The target is a bacterial CENP-V/GFA domain-containing protein.

Target sequence, possibly one domain of the protein: MNWNTTCHCGAVSVRLAKAPEEIAECNCSLCFSHGILWSYMSPRDVVIEGATRTYNRADRENPNSDLHFCATCGCTTHWSATAGLIERMGGEVDMMGVNMRLFDPAQLSGLKLSFPDGRGWSGEGPWGYAREHEVMR

Starting minibinder sequence: QVRDFYLQFRGQTVFFRVVDGYIFVYQNGRRFVKAKKESNDLEDIEKQVKKVAKAKSDMHSER

Modelled complex:
């Protein structure tokens, strides 16, 4: 099965070298307002081509991620680590997220689905997996 | 020599591996960060790993 797709207008292409194992629907205000389904993987396994623009969390002083979207049609494509995060880690960051909404829904069939509670998580205790399946979409 | 460790951070078990002068921090079996080891003291290494784990947990939350 090929894991190749584009944004709606075709200007940005996304190719995955490996089949994703799981997708995550986070309910934090950023992820929810954009309708994003994340799959996390190494940047070495992802090829993004085409012009994107970024949203660098305007509500944060030192954001950890850049949210990319197609410069033409606005589809969210992926997130990448900011230069600030890479510097703060003192090394390399070997993770990014791909918006699985860009793939045909039928192709996502059979992937494990998780529902991280980014909105309700206090910043303490187990991250994001206390949320039960919700009918919010 | 490869040394594998686990620590508790914010109610989660964090796996990390120390190889030569590097620390590899993992999430769900996947490497998240490769960082240069800042000290040979395990307590300092654990502090460094907790800093990485904190950055990971902050990426997609309201916090």
């Amino acid at each position: 099965m090929n894991w190749n797709t584009t944004c709606h207008c075709g200007a940005v292409s996304v190719r995955l070298a490996k089949a994703p194992e799981e997708i995550a629907e986070c309910n934090c205000s950023l992820c929810f307002s954009h309708g994003i389904l994340w799959s996390y993987m190494s940047p070495r396994d992802v090829v993004i081509e085409g012009a994107t623009r970024t949203y660098n969390r305007a509500d944060r002083e030192n954001p950890n991620s850049d949210l990319h979207f197609c410069a033409t049609c606005g589809c969210t494509t992926h997130w990448s680590a900011t230069a600030g995060l890479i510097e703060r880690m003192g090394g390399e960051v070997d993770m990014m997220g791909v918006n699985m909404r860009l793939f045909d829904p039928a192709q996502l069939s059979g992937l494990k689905l998780s529902f991280p509670d980014g909105r309700g998580w206090s910043g303490e205790g187990p991250w994001g997996y206390a949320r039960e399946h919700e009918v919010m979409r | 020599q490869v040394r594998d460790f686990y620590l508790q951070f914010r109610g989660q078990t964090v796996f990390f591996r120390v190889v030569d002068g590097y620390i590899f921090v993992y999430q769900n079996g996947r490497r998240f960060v490769k960082a240069k080891k800042e000290s040979n003291d395990l307590e300092d290494i654990e502090k460094q790993v907790k800093k990485v784990a904190k950055a990971k947990s902050d990426m997609h939350s309201e916090r």

All structures and outcomes described here are computed predictions, and none has been verified by measurement.

## Candidate 1: F32Y and K56E

Combining F32Y in the binder's fourth strand with K56E in its helix ranked worse than the starting design, which remained the baseline. The edits added a hydroxyl to an aromatic ring and reversed a charge. Neither design could be placed reliably on the target, so contacts could not explain the difference.

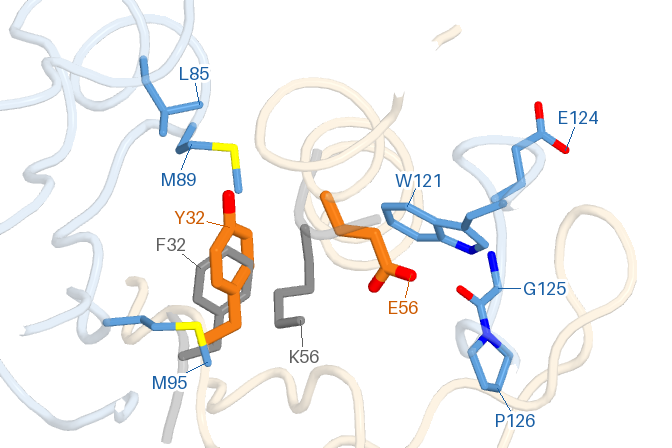
F32Y and K56E are shown near target Met89, Met95 and Trp121, with old side chains in gray, new ones in orange and target residues in blue. These views use one predicted model apiece and draw its polar contacts as dashes; some don't hold up in repeat predictions, and the text doesn't count them.

## Candidate 2: F32N, K51I and H60Y

The fourth-strand edit F32N, made with K51I and H60Y in the helix, was disfavored by the calculation and dropped. The binding geometry was again uncertain. Replacing the ring of binder Phe32 with a small amide may have cost nonpolar surface, but the three effects could not be separated.

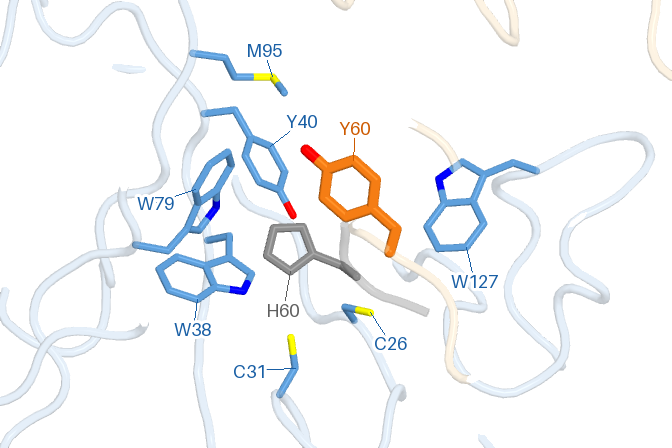
H60Y is shown with target Trp38, Tyr40, Trp79 and Trp127.

## Candidate 3: A35L and H60F

With A35L in the fourth strand and H60F in the helix, the design ranked better and became the baseline. The binder now took a defined position, with its Phe60 against target Trp79 and Trp127, while its Leu35 only grazed target Met89, Gly90 and Gly91. A phenyl ring plausibly suited the tryptophans better than the more polar histidine did, although neither edit was tested alone.

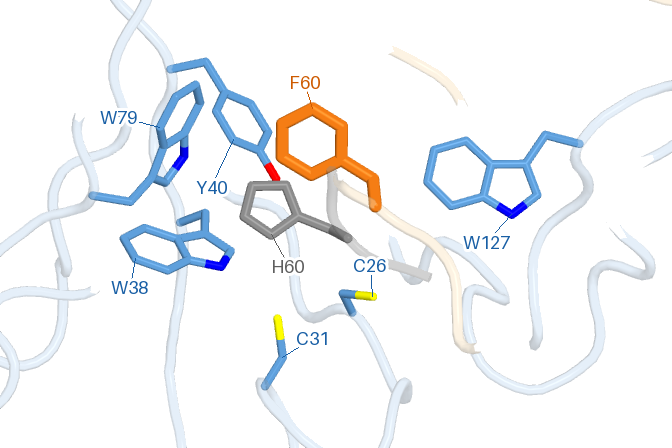
H60F appears among target Trp38, Tyr40, Trp79 and Trp127.

## Candidate 4: V33K

V33K, in the fourth strand, was expected to reduce affinity greatly and was not kept. Binder Val33 had rested against target Met89 and Val93, and with lysine there the binder had no reliable placement. The likely cause was a long, charged side chain in a spot where a compact hydrophobic one had met nonpolar neighbors.

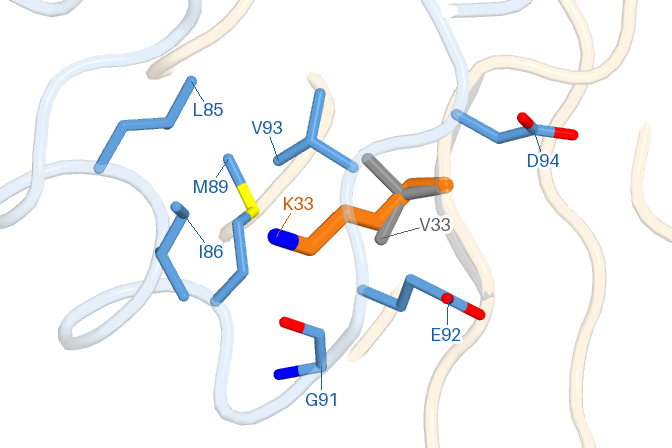
V33K is laid onto the earlier design's pose, beside target Met89, Gly91 and Val93.

## Candidate 5: V52A, S57N and M59F

The helix edits V52A, S57N and M59F gave higher predicted affinity, and all were carried forward. Binder Ala52 touched target Met89, as valine had. Binder Asn57 stayed against target Trp121 and added a backbone-to-backbone hydrogen bond with target Gly123. Where binder Met59 had met target Asn64, Trp79 and Leu85, Phe59 lay among target Leu30, Trp38, Ser65, Leu67 and Trp79, a largely nonpolar setting that should suit a ring.

Elsewhere, binder Arg10 traded its backbone bond with target Gly125 for a salt bridge to target Glu124, and binder Gln27 reached target Gly125 and Trp127. No single edit could be credited.

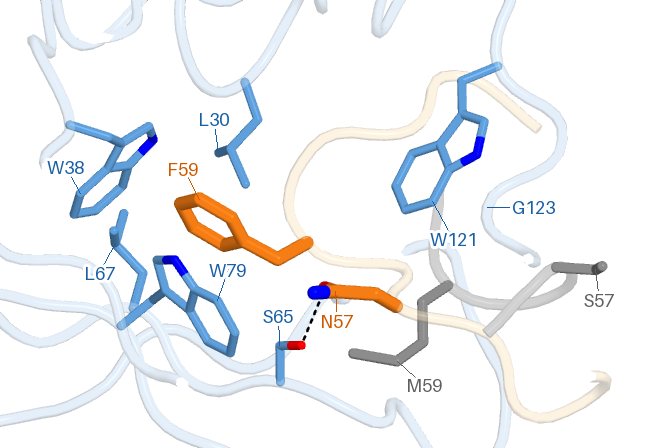
M59F and S57N are shown with target Trp38, Trp79, Trp121 and Gly123, the old binder laid onto the new pose.

## Candidate 6: E62D

E62D, in the loop after the helix, ranked worse, and the baseline kept glutamate. Both side chains allowed hydrogen bonds to target Ser29 and Gly118 and contact with target Arg119, and aspartate also touched target Cys28. Nearby binder residues gained contacts, but binder Arg10 lost its salt bridge and binder Gln27 lost its hold on target Gly125 and Trp127. Those more distant losses may have outweighed the local gains.

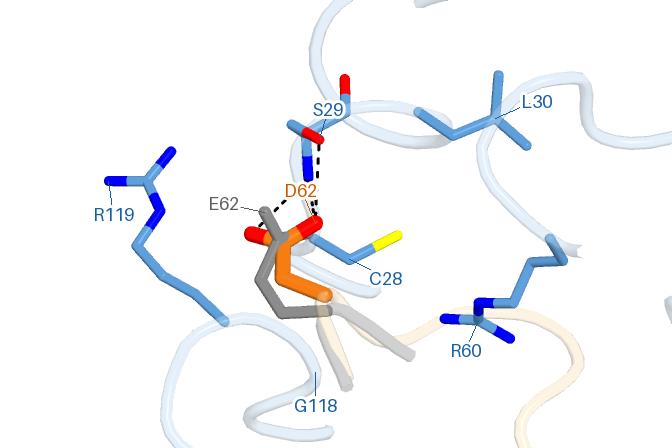
E62D is shown beside target Cys28, Ser29, Gly118 and Arg119.

## Candidate 7: N28D

N28D, in the loop between the third and fourth strands, was favored by the calculation and entered the baseline. Its own contacts did not explain this: binder Asn28 had touched target Pro126 and Trp127 and hydrogen-bonded to the latter's backbone, whereas Asp28 had no lasting partner.

The benefit may have been indirect. Binder Arg31 gained a salt bridge to target Asp94, and binder Arg10 and Gln12 bonded to the backbone of target Gly125. In exchange, the binder gave up the salt bridge from Arg10 and the contacts that Gln27 had gained earlier.

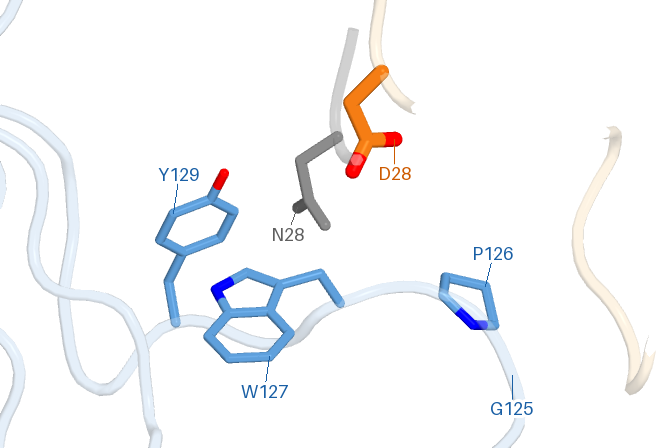
N28D appears with target Gly125, Pro126, Trp127 and Tyr129.

## Candidate 8: R30P and V33F

Two fourth-strand edits, R30P and V33F, ranked far worse together and were discarded. Binder Arg30 had hydrogen-bonded to the backbone of target Tyr40, while proline merely brushed target Met95. Binder Phe33 kept target Met89 but met Val93 in place of Gly91, and binder Phe32 and Lys56 both lost target Met89. Proline lacks a backbone NH and often distorts strands, and the larger ring may have displaced its neighbors. Either could have been responsible.

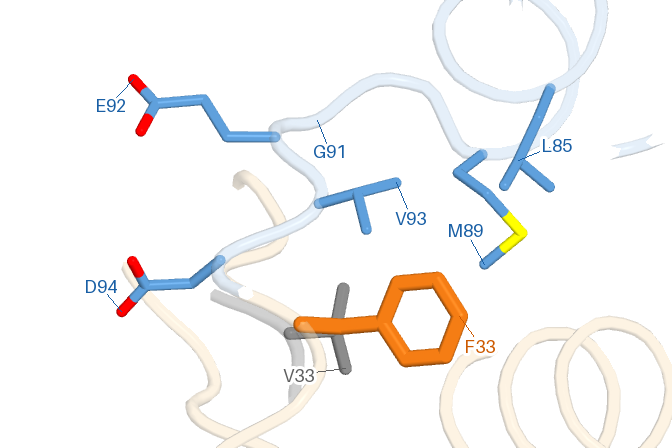
V33F is shown with target Met89, Gly91 and Val93.

## Candidate 9: N57M

The helix edit N57M was expected to enhance affinity greatly, and it set a new baseline. Binder Asn57 had lain against target Trp121 and hydrogen-bonded to the backbone of target Gly123. Methionine kept only the tryptophan contact, which suggests that a flexible, nonpolar side chain against the indole ring was worth more than that bond. Binder Gln12 and Asp28 also came into contact with target Trp127, Asp28 with a hydrogen bond, so part of the gain may have arisen there.

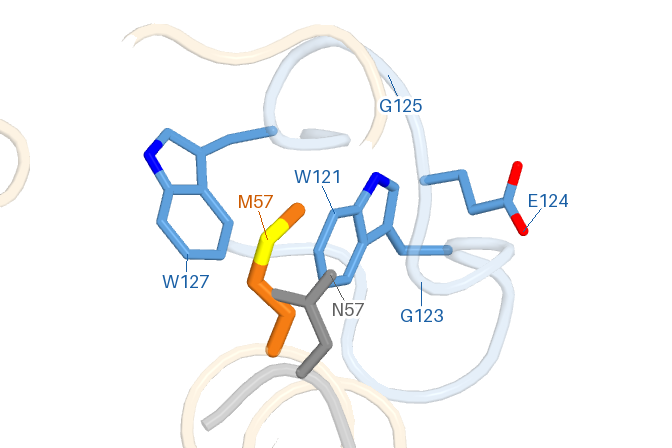
N57M is shown near target Trp121, Gly123 and Trp127.

## Candidate 10: R30A and R63H

Pairing R30A in the fourth strand with R63H at the C-terminus lowered predicted affinity, so both arginines stayed. Binder Arg30 had only skimmed target Glu21 and Tyr40, and alanine made no persistent contact. Binder Arg63 had hydrogen-bonded through its backbone to target Ser29 and leaned on target Arg119. Histidine instead sat by target Cys26, Cys28, Cys31 and Trp38 and bonded to Tyr40. Binder Gln12 and Asp28 lost target Trp127, and the new contacts apparently did not compensate.

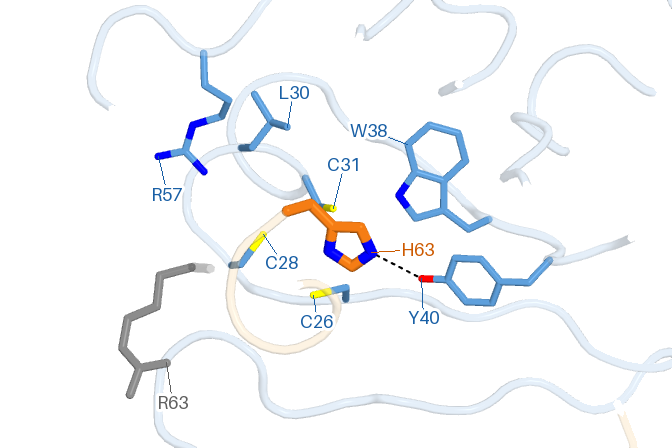
R63H appears with target Cys26, Cys28, Cys31, Trp38 and Tyr40, the old binder laid onto the new pose.

## Candidate 11: Q27R

Q27R, in the third strand, was strongly disfavored by the calculation, and the baseline stood. Binder Gln27 had lain against target Trp127, while the arginine variant settled into no dependable position. Arginine can stack well on tryptophan, but here its extra length or charge may have been hard to accommodate.

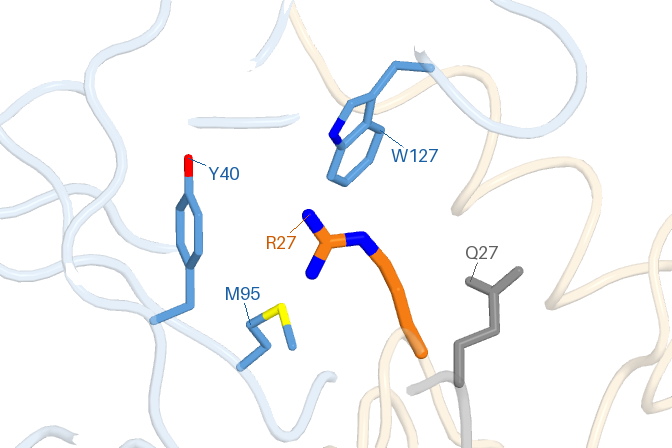
Q27R is shown with target Tyr40, Met95 and Trp127.

## Candidate 12: Q12F, L35T and E62Y

Q12F in the second strand, L35T in the fourth and E62Y in the terminal loop ranked far worse and were dropped. In the baseline, binder Gln12 bonded to the backbone of target Gly125 and touched Trp127, and binder Leu35 rested on target Gly90. Binder Glu62 by now formed a salt bridge with target Arg57, lay along target Arg60 and hydrogen-bonded to target Asn64. The variant could not be placed with confidence. Losing the amide and the carboxylate was a plausible cause, though no edit was isolated.

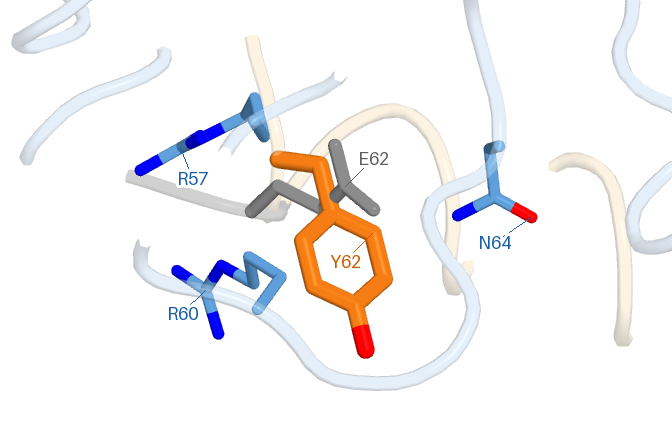
E62Y is laid onto the earlier design's pose, next to target Arg57, Arg60 and Asn64.

## Candidate 13: I23L, M57N and E62D

With I23L in the third strand, M57N in the helix and E62D in the terminal loop, predicted affinity was much lower, and none was kept. Binder position 23 made no sustained target contact with either residue. Binder Asn57 still touched target Trp121 but reversed the strongly favored N57M. Binder Asp62 left target Arg57, Arg60 and Asn64 for Cys28, Ser29, Gly118 and Arg119, while binder Gln12 and Asp28 lost target Trp127. The edits at positions 57 and 62 probably both contributed.

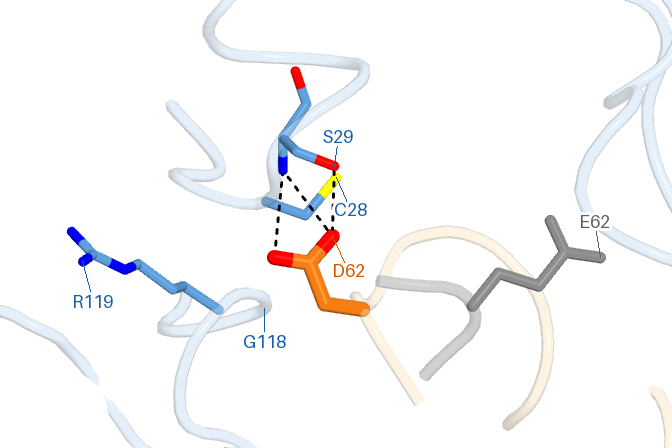
E62D is shown with target Cys28, Ser29, Gly118 and Arg119, the old binder laid onto the new pose.

## Candidate 14: Q12M, V33A and F59I

The strand edits Q12M and V33A, together with F59I in the helix, were expected to reduce affinity sharply and were set aside. Binder Met12 touched target Gly125 and Pro126 without glutamine's hydrogen bond. Binder Ala33 kept target Met89 but lost Gly91, and binder Ile59 kept target Trp79 and Leu85 but lost Asn64 and Ser65. Binder Asp28 and Phe32 also parted from target Trp127 and Met95, respectively. Despite new contacts elsewhere, the smaller side chains at positions 33 and 59 may have filled the interface less well.

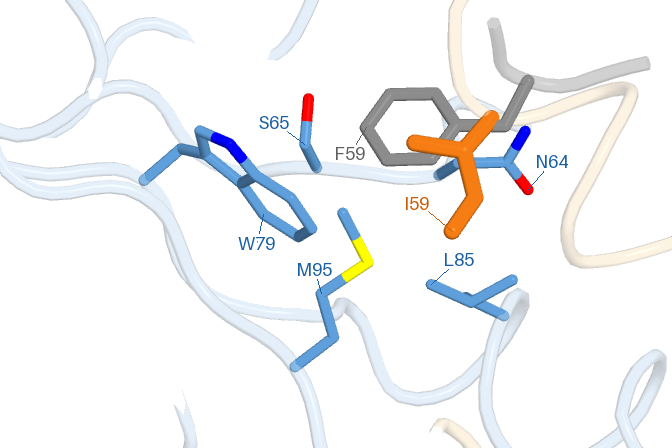
F59I appears among target Asn64, Ser65, Trp79 and Leu85.

## Candidate 15: E62D

The loop edit E62D, made alone on the current baseline, ranked far worse and was not adopted. Aspartate again gave up target Arg57, Arg60 and Asn64 for the patch around target Ser29 and Gly118. Binder Gln12 and Asp28 lost their hydrogen bonds to target Gly125 and Trp127, respectively. One methylene shorter, aspartate probably could not reach glutamate's partners. That would fit the smaller penalty in candidate 6, where binder Glu62 had no salt bridge to lose.

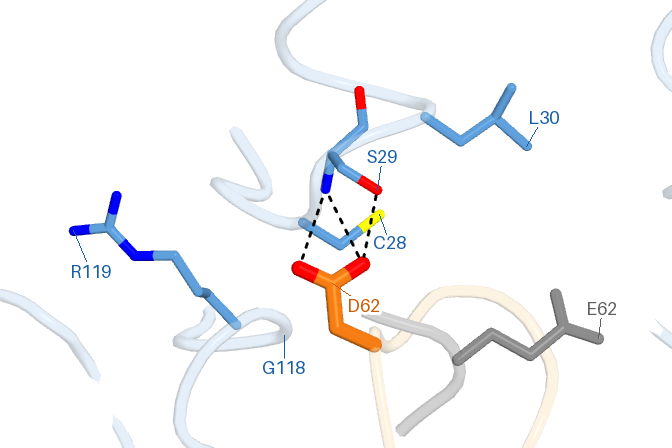
With the old binder laid onto the new pose, E62D is shown near target Ser29, Leu30, Gly118 and Arg119.

## Candidate 16: Q12I, M57L and E62W

Q12I in the second strand, M57L in the helix and E62W in the terminal loop were heavily disfavored by the calculation, leaving the baseline unchanged. Binder Ile12 touched target Gly125 and Pro126, but its side chain could not hydrogen-bond. Binder Trp62 replaced glutamate's network with only a backbone hydrogen bond to target Arg57, and binder Asp28 lost target Trp127. Binder Leu57 still met target Trp121, so the lost polar contacts were the likelier cause, and leucine's own effect remained unknown.

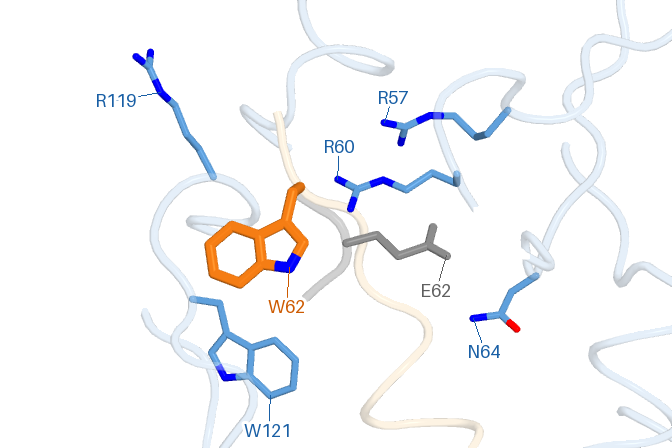
E62W is shown with target Arg57, Arg60, Asn64 and Arg119.

## The resulting design and the target's preferences

The best design was candidate 9, which ranked far better than the start and had a confidently predicted interface. It carried N28D, A35L, V52A, S57M (by way of asparagine), M59F and H60F.

Final sequence: QVRDFYLQFRGQTVFFRVVDGYIFVYQDGRRFVKLKKESNDLEDIEKQVKKAAKAKMDFFSER

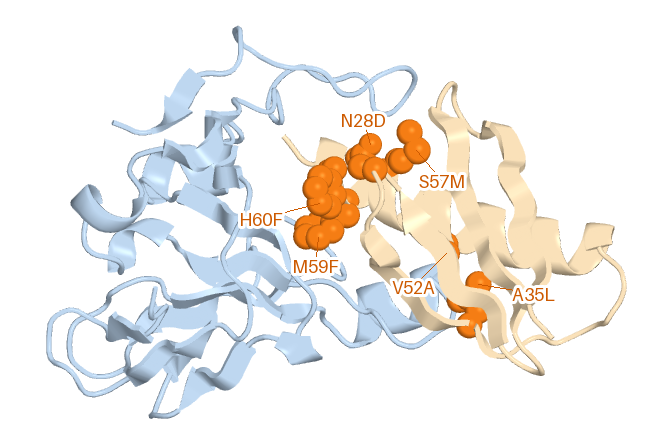
The whole final complex is shown with the target in pale blue, the binder in pale orange and side chains that differ from the start as orange spheres.

The predictions favored a binder helix that presents nonpolar side chains to the target's tryptophans. The clearest case was binder Met57 against target Trp121, where methionine far outranked asparagine as a single edit. Binder Phe59 lay against target Trp79 and Leu85, and binder Phe60 against target Tyr40, Met95 and Trp127. Both rings arrived with other edits, as did binder Leu35 and Ala52, so their individual value was less certain.

The binder's fourth strand paired with target Asp94 and Glu92 through the backbones of its Phe32 and Lys34, and its Arg31 added a salt bridge to target Asp94. Here the predictions favored a compact hydrophobic Val33 beside target Met89. Lysine in its place was strongly disfavored, as were combinations containing V33F, V33A or R30P.

The polar positions appeared to need side chains of a particular length and chemistry. The predictions favored binder Glu62 for target Arg57, Arg60 and Asn64, binder Gln12 for the backbone of target Gly125, and binder Gln27 and Asp28 beside target Trp127. They argued directly against shortening Glu62 or putting arginine at binder position 27 and, from combined edits only, against hydrophobic replacements at binder positions 12 and 62.